The target is a MoaD/ThiS family protein from Clostridia, possibly a single domain of it.

Target sequence: MDIHVKLYGLLRRYGNENGGITLHMVSGITVQDVLNELKIPKGLYALTVVNGSVVKPETKLEEDKIEIIVYPPVNGG

Starting nanobody, numbered sequentially along the chain rather than by an antibody scheme: QVQLQESGGGLVQAGGSLRLSCAASGNISSGEPMGWYRQAPGKEREFVAAIPDGGRTPYADSVKGRFTISRDNAKNTVYLQMNSLKPEDTAVYYCASFDSGYWGQGTQVTVSS

Predicted structure:
């Protein structure tokens, strides 16, 4: 499956150009597996969105083409 | 210096509508991914809606179908149109910039039965 990952804020350093990266992974993996593949540390992400829907990291990826947008936390001043 | 300024909150009866605005200052680029969060008294801040730099706008399940996020890049302003308001929507609503990491100061929305 083709997974296009878009990363915002400080997460952009875990991607390629402008925080975007395309991964080719097996069917049936989870959002958490994608985050692990990118080596994104725990606590550096707050919201995961798959094809426009907010999901939990344990959500399985079933579609042929997947867009994942990962939003950082926005806390404090 | 205020980087994000929310407005449009107030008191409204259940079933009513409000439109929130979030004006961004020049340190926040037009088209930057932005969002709305809310916090009710005694509760944790929760996600409401986001507008990415392109593509579909995600919503929390509790507001999907009732709230719409949009933007006017010429005014560097993000909006939250809130329809069919319920008492459980009562909260302080915060605008956020995901790339720049700023919060606004919040605007109070109170929905009476």
């Amino acid at each position: 499956m083709d997974i296009h990952v878009k990363l915002y804020g400080l997460l952009r350093r875990y991607g390629n150009e402008n925080g975007g990266i395309t991964l080719h992974m097996v069917s049936g993996i989870t959002v958490q597996d994608v985050l692990n593949e990118l080596k994104i540390p725990k606590g550096l992400y707050a919201l995961t969105v798959v094809n426009g829907s907010v999901v939990k990291p344990e959500t399985k990826l079933e579609e042929d083409k997947i867009e994942i947008i990962v939003y950082p936390p926005v806390n404090g001043g | 210096q205020v980087q994000l300024q929310e407005s449009g909150g107030g008191l409204v009866q259940a079933g009513g509508s409000l439109r929130l605005s979030c004006a961004a200052s020049g340190n926040i680029s037009s088209g930057e991914p932005m969002g709305w969060y809310r916090q009710a008294p005694g509760k944790e801040r929760e996600f409401v809606a986001a507008i990415p730099d392109g593509g579909r706008t995600p919503y929390a399940d509790s507001v999907k179908g009732r709230f719409t996020i949009s933007r006017d890049n010429a005014k560097n302003t993000v909006y939250l149109q809130m329809n069919s308001l319920k008492p459980e929507d009562t909260a302080v609503y915060y605008c956020a910039s995901f790339d720049s990491g700023y919060w606004g100061q919040g605007t109070q929305v109170t929905v009476s039965s």

All structures and binding outcomes here are computed, and none has been measured.

## F98N and Y102D

Q: In the binder's CDR3, F98 rests against target Y71, P72 and V74, while Y102 grazes V74. What do F98N and Y102D do?

A: Predicted affinity decreases, so the starting design remains the reference. N98 reaches only target Y71, and D102 has no steady contact. Losing aromatic cover over a nonpolar patch is the likely cost, though neither swap is tested alone.

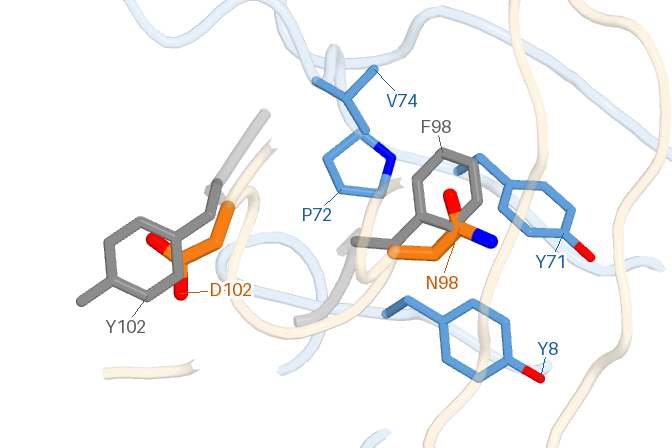
F98N and Y102D with target Y8, Y71, P72 and V74, showing old side chains in gray, new ones in orange and target residues in blue. Here and below, any dashes link polar atoms that lie close in one sampled model; only those that persist from model to model count as bonds in the text.

## P52T

Q: Binder P52, in CDR2, lies against target Y8. How does P52T fare?

A: Computed binding goes down sharply, and the mutant cannot be placed reliably on the target. Proline probably both stiffens the loop and offers a nonpolar face to the tyrosine ring.

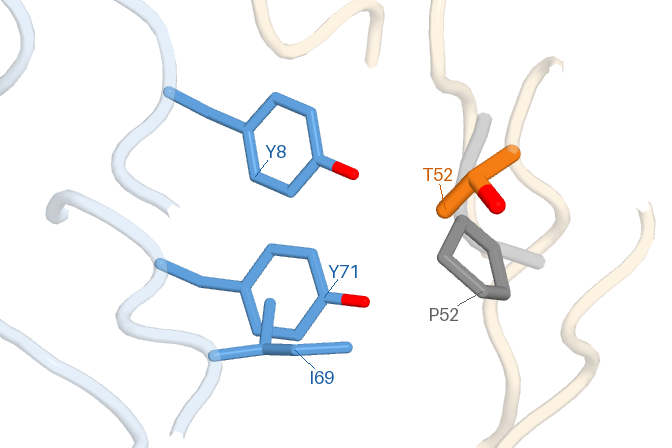
P52T with target Y8, I69 and Y71.

## A50S and T57S

Q: In CDR2, A50 contacts target Y71 and T57 brushes target G52. What follows from A50S with T57S?

A: The mutant is predicted to bind worse, and its position is uncertain. A hydroxyl may be unwelcome where alanine meets the ring, but T57S could also contribute.

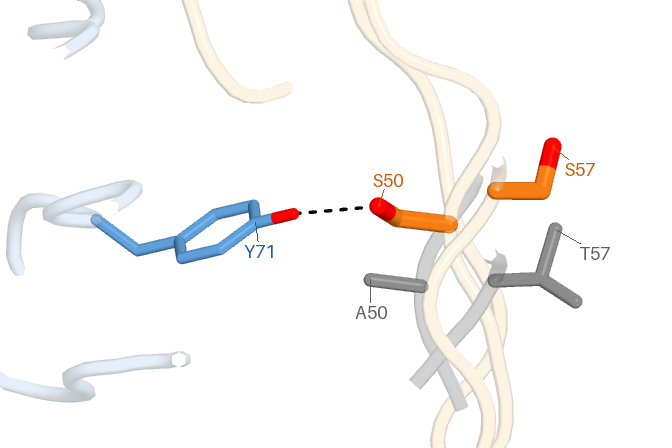
A50S and T57S with target Y71.

## A50D and Y59W

Q: A50D changes the same neighbor of target Y71, and Y59W enlarges a CDR2 residue that skims target V54. What happens?

A: The modelled interface deteriorates, with no dependable binding arrangement. Burying a charge could be costly, and both polar replacements hint that position 50 prefers a nonpolar residue, though each comes with another swap.

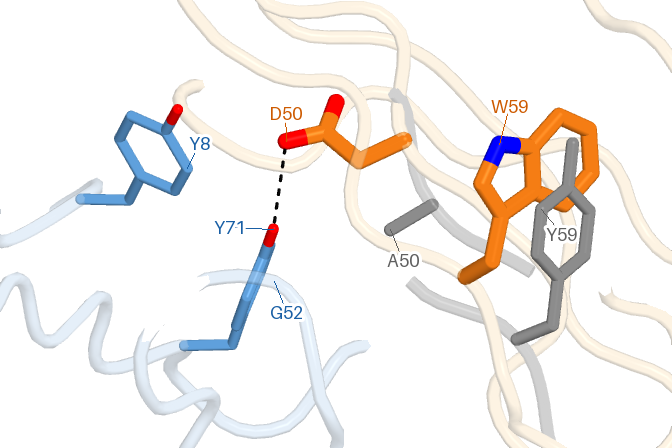
A50D and Y59W with target Y8, G52 and Y71.

## P58V and S97T

Q: CDR2's P58 sits on target V49, and CDR3's S97 lightly touches target V74. What about P58V with S97T?

A: This mutant is far inferior by the score and has no trustworthy placement. Valine stays nonpolar, so proline's shape or backbone constraint may matter, unless the branched T97 is responsible.

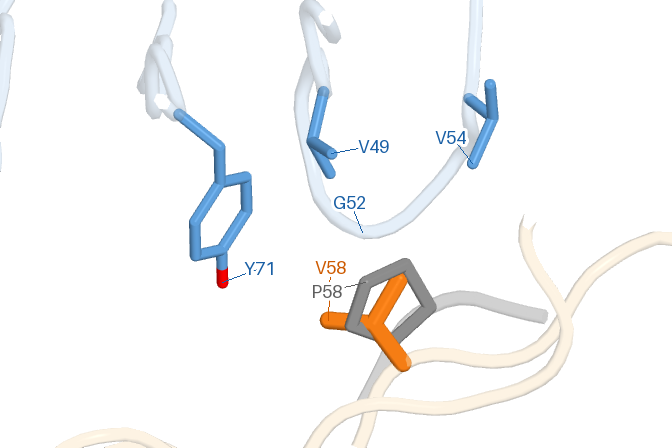
P58V with target V49, G52, V54 and Y71.

## D99N and Y102Q

Q: CDR3's D99 hydrogen-bonds to the backbone of target G9 and forms a salt bridge with target R12, while Y102 grazes V74. What do D99N and Y102Q bring?

A: Predicted affinity increases, making this the reference. N99 keeps the G9 bond and leans on R12, and Q102 still just reaches V74. The salt bridge appears dispensable, perhaps because a neutral amide is easier to strip of water, but either swap could supply the gain.

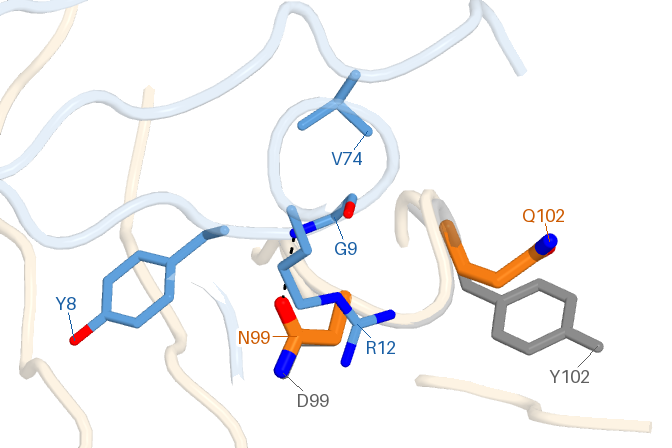
D99N and Y102Q with target Y8, G9, R12 and V74.

## G101D

Q: CDR3's G101 makes only glancing contact with target V74 and N75. How does G101D compare?

A: Computed binding goes up, and the swap joins the reference. D101 nestles against target N75, hydrogen-bonds to the backbone of N75 and G76, and adds a main-chain bond to G76. Its carboxylate probably anchors the target's C-terminal tail through exposed backbone NH groups.

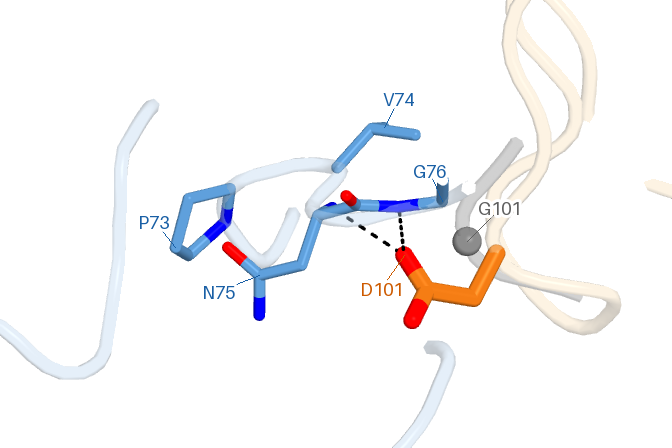
G101D with target P73, V74, N75 and G76.

## G54E and P58W

Q: In CDR2, G54 sits at the edge of target K6 and P58 contacts target V49. What comes of G54E with P58W?

A: The mutant is predicted to bind much worse, and its placement is unresolved. Glutamate might suit a nearby lysine, but tryptophan may not fit proline's niche. The two effects cannot be separated.

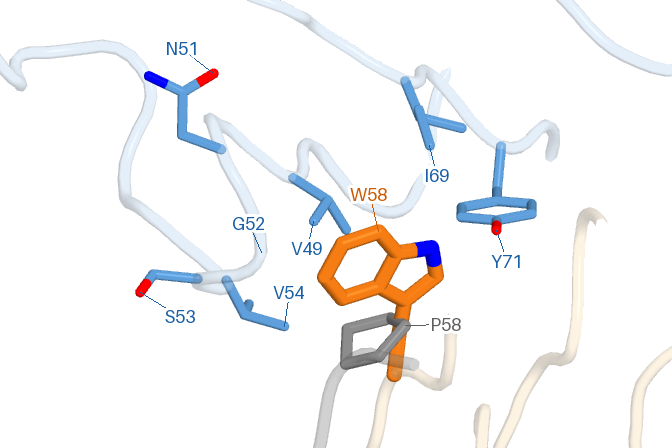
P58W with target V49, N51, G52, S53, V54, I69 and Y71.

## P52L and P58A

Q: In the reference, binder P52 meets target Y8 and I69, and P58 meets V49. What if P52L and P58A are combined?

A: The modelled interface deteriorates greatly, leaving no reliable arrangement. Both replacements are nonpolar, which suggests that CDR2 needs proline's particular geometry at one or both sites.

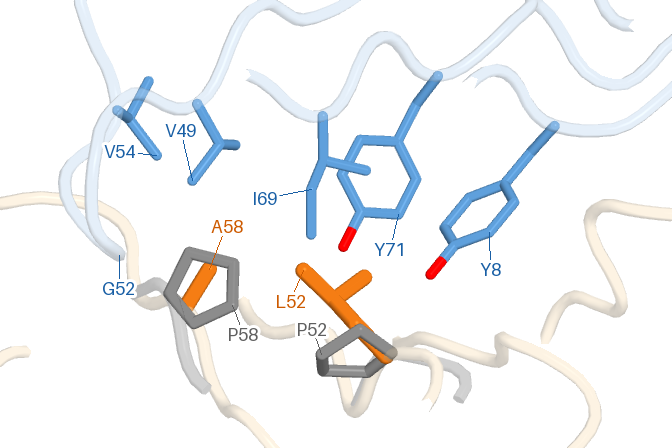
P52L and P58A, overlaid on the earlier design's pose, with target Y8, V49, G52, V54, I69 and Y71.

## G54Q and Y59Q

Q: Binder G54 and Y59 only brush target K6 and V54, respectively. How do G54Q and Y59Q perform?

A: The mutant is superior by the score and becomes the reference. Q54 has no steady contact, and Q59 still skims target V54. Elsewhere, binder D101 gains a hydrogen bond to the backbone of target G77, while binder D53 stops packing against target Y8. The glutamines' own contacts do not explain the gain.

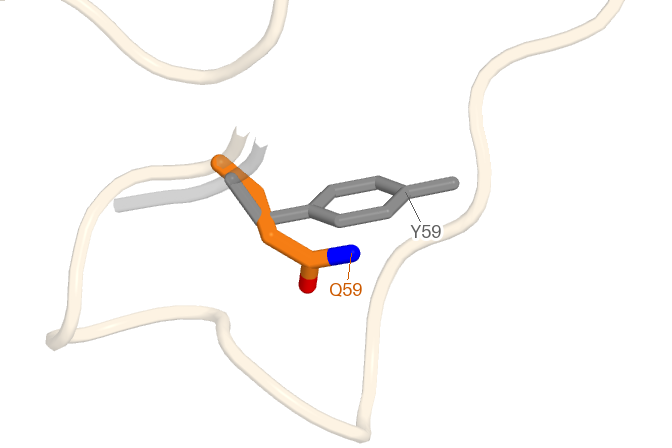
Y59Q, with no target residue near enough to draw.

## D101G and Q102Y

Q: Binder D101 bonds to the backbone of target N75, G76 and G77, and Q102 grazes V74, G76 and G77. What does restoring the starting residues with D101G and Q102Y do?

A: Predicted affinity decreases steeply. G101 and Y102 scarcely touch the tail, although binder W103 picks up contacts with target N75 and G76. Losing the aspartate's bonds is the likely cause, consistent with the earlier gain from G101D alone.

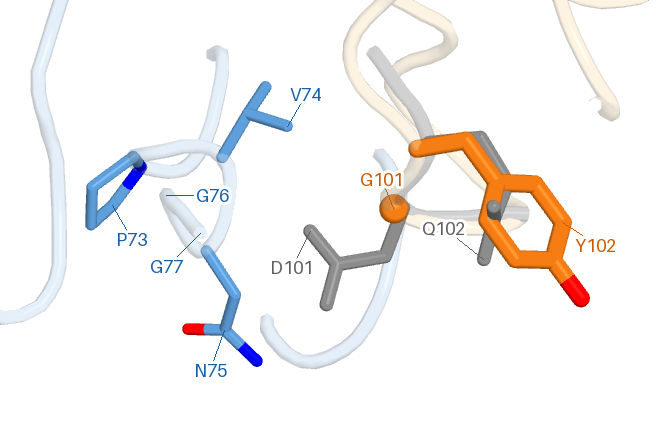
D101G and Q102Y with target P73, V74, N75, G76 and G77.

## T57Y

Q: CDR2's T57 has no steady target contact in the reference. What is the effect of T57Y?

A: Computed binding goes down a long way. Y57 makes no steady contact either, yet binder D101 loses its hold on target N75 and G76, and new contacts appear with target Y8, R12 and V74. The larger ring may shift the interface indirectly, though the local contacts do not show how.

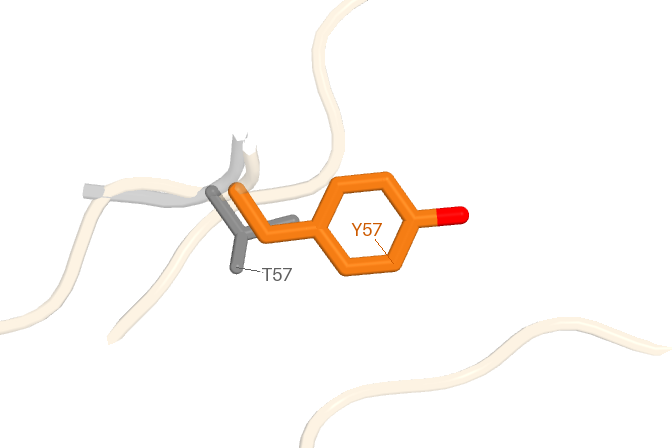
T57Y, with no target residue near enough to draw.

## S97G and D101E

Q: Binder S97 brushes target V74, and D101 holds the tail from N75 to G77. How do S97G and D101E fare?

A: The mutant is predicted to bind far worse. G97 has no steady contact, and E101 leaves the tail to graze target G9 and L10. Since the charge is unchanged, aspartate's shorter reach probably matters, though glycine may also loosen CDR3.

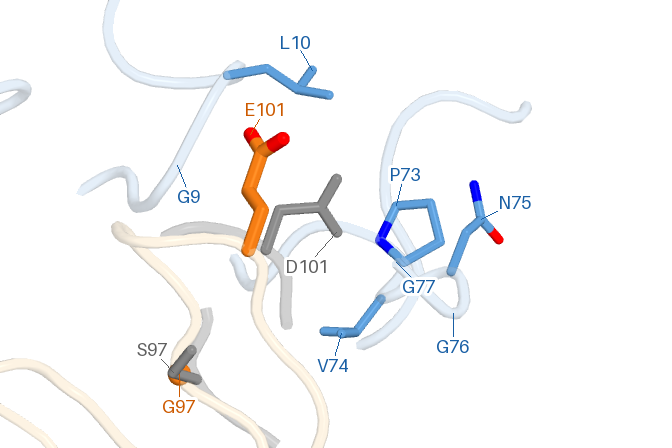
D101E and S97G with target G9, L10, P73, V74, N75, G76 and G77.

## F98Y and S100Y

Q: Binder F98 covers target Y71, P72 and V74, whereas S100 has no steady partner. What do F98Y and S100Y produce?

A: Predicted affinity is essentially unchanged, and the reference stands. Y98 covers the same residues, and Y100 finds no steady contact. Either aromatic ring seems to serve at position 98.

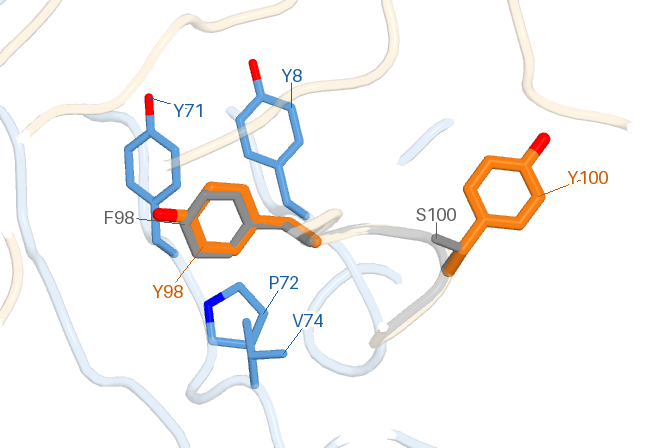
F98Y and S100Y with target Y8, Y71, P72 and V74.

## P33E and R56Y

Q: CDR1's P33 rests on target Y8, while CDR2's R56 lies along target N51 and hydrogen-bonds to its backbone. What about P33E with R56Y?

A: The modelled interface deteriorates severely, and the binder's placement is uncertain. Glutamate puts charge at a nonpolar contact, and tyrosine may not reproduce arginine's bond. Either could account for the drop.

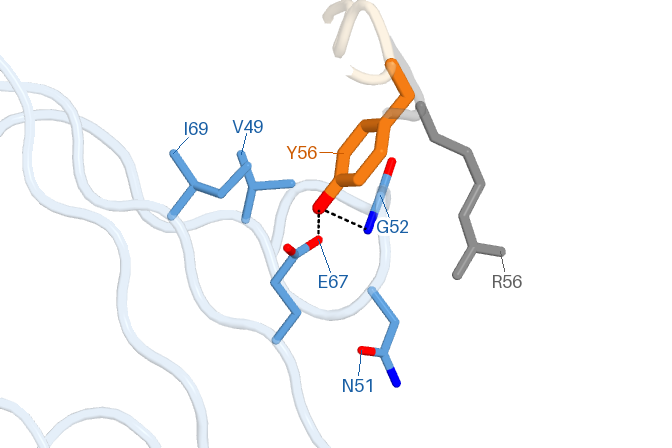
R56Y with target V49, N51, G52, E67 and I69.

## P33W and S97N

Q: With binder P33 against target Y8 and S97 just reaching target V74, how do P33W and S97N compare?

A: The mutant is far inferior by the score, with no credible placement. Tryptophan may crowd Y8. However, every swap at 33 or 97 accompanies another, so neither position can be singled out.

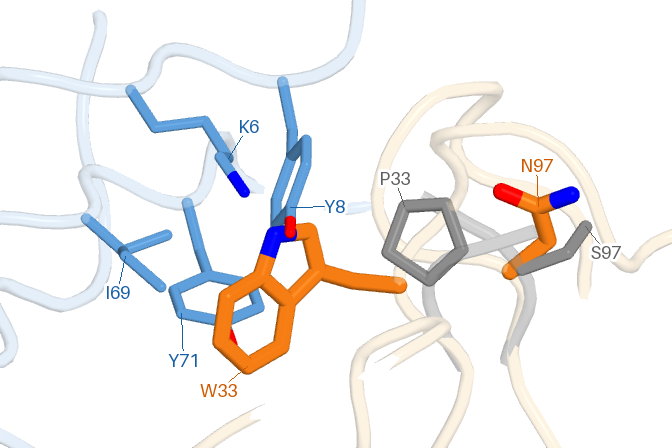
P33W and S97N, overlaid on the earlier design's pose, with target K6, Y8, I69 and Y71.

## What the target favors

The best design carries G54Q, Y59Q, D99N, G101D and Y102Q. It is predicted to bind far better than the start, with a confidently modelled interface.

Its sequence: QVQLQESGGGLVQAGGSLRLSCAASGNISSGEPMGWYRQAPGKEREFVAAIPDQGRTPQADSVKGRFTISRDNAKNTVYLQMNSLKPEDTAVYYCASFNSDQWGQGTQVTVSS

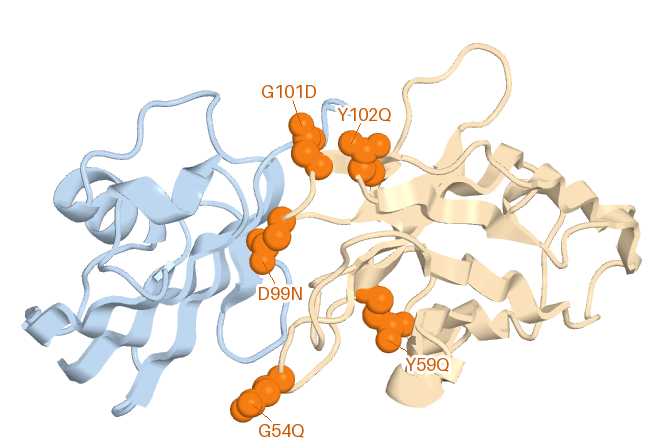
The final complex, with the target in pale blue, the binder in pale orange and side chains that differ from the start as orange spheres.

The predictions favor compact, nonpolar residues against the target's strands: binder P33 and P52 on Y8, A50 on Y71, and P58 on V49. They also favor an aromatic residue at binder position 98 over target Y71, P72 and V74. Binder F47 covers target L47 and V54, and binder A96 and W103 meet V74, though these three are never varied.

The favored polar contacts mostly reach the target's backbone: binder R56 to N51, N99 to G9, and especially the short acidic D101 to the N75–G77 tail. Binder D53, also never varied, pairs with target K6 and hydrogen-bonds to Y8. A salt bridge to target R12 appears optional, and glutamine is accommodated at binder positions 54, 59 and 102.

The predictions argue against replacing the interface prolines, making position 50 polar, losing the ring at 98, placing tyrosine at 57, or removing or lengthening the side chain at 101. Of these cautions, only those at 52 and 57 rest on swaps made alone, while G101D independently supports the one at 101.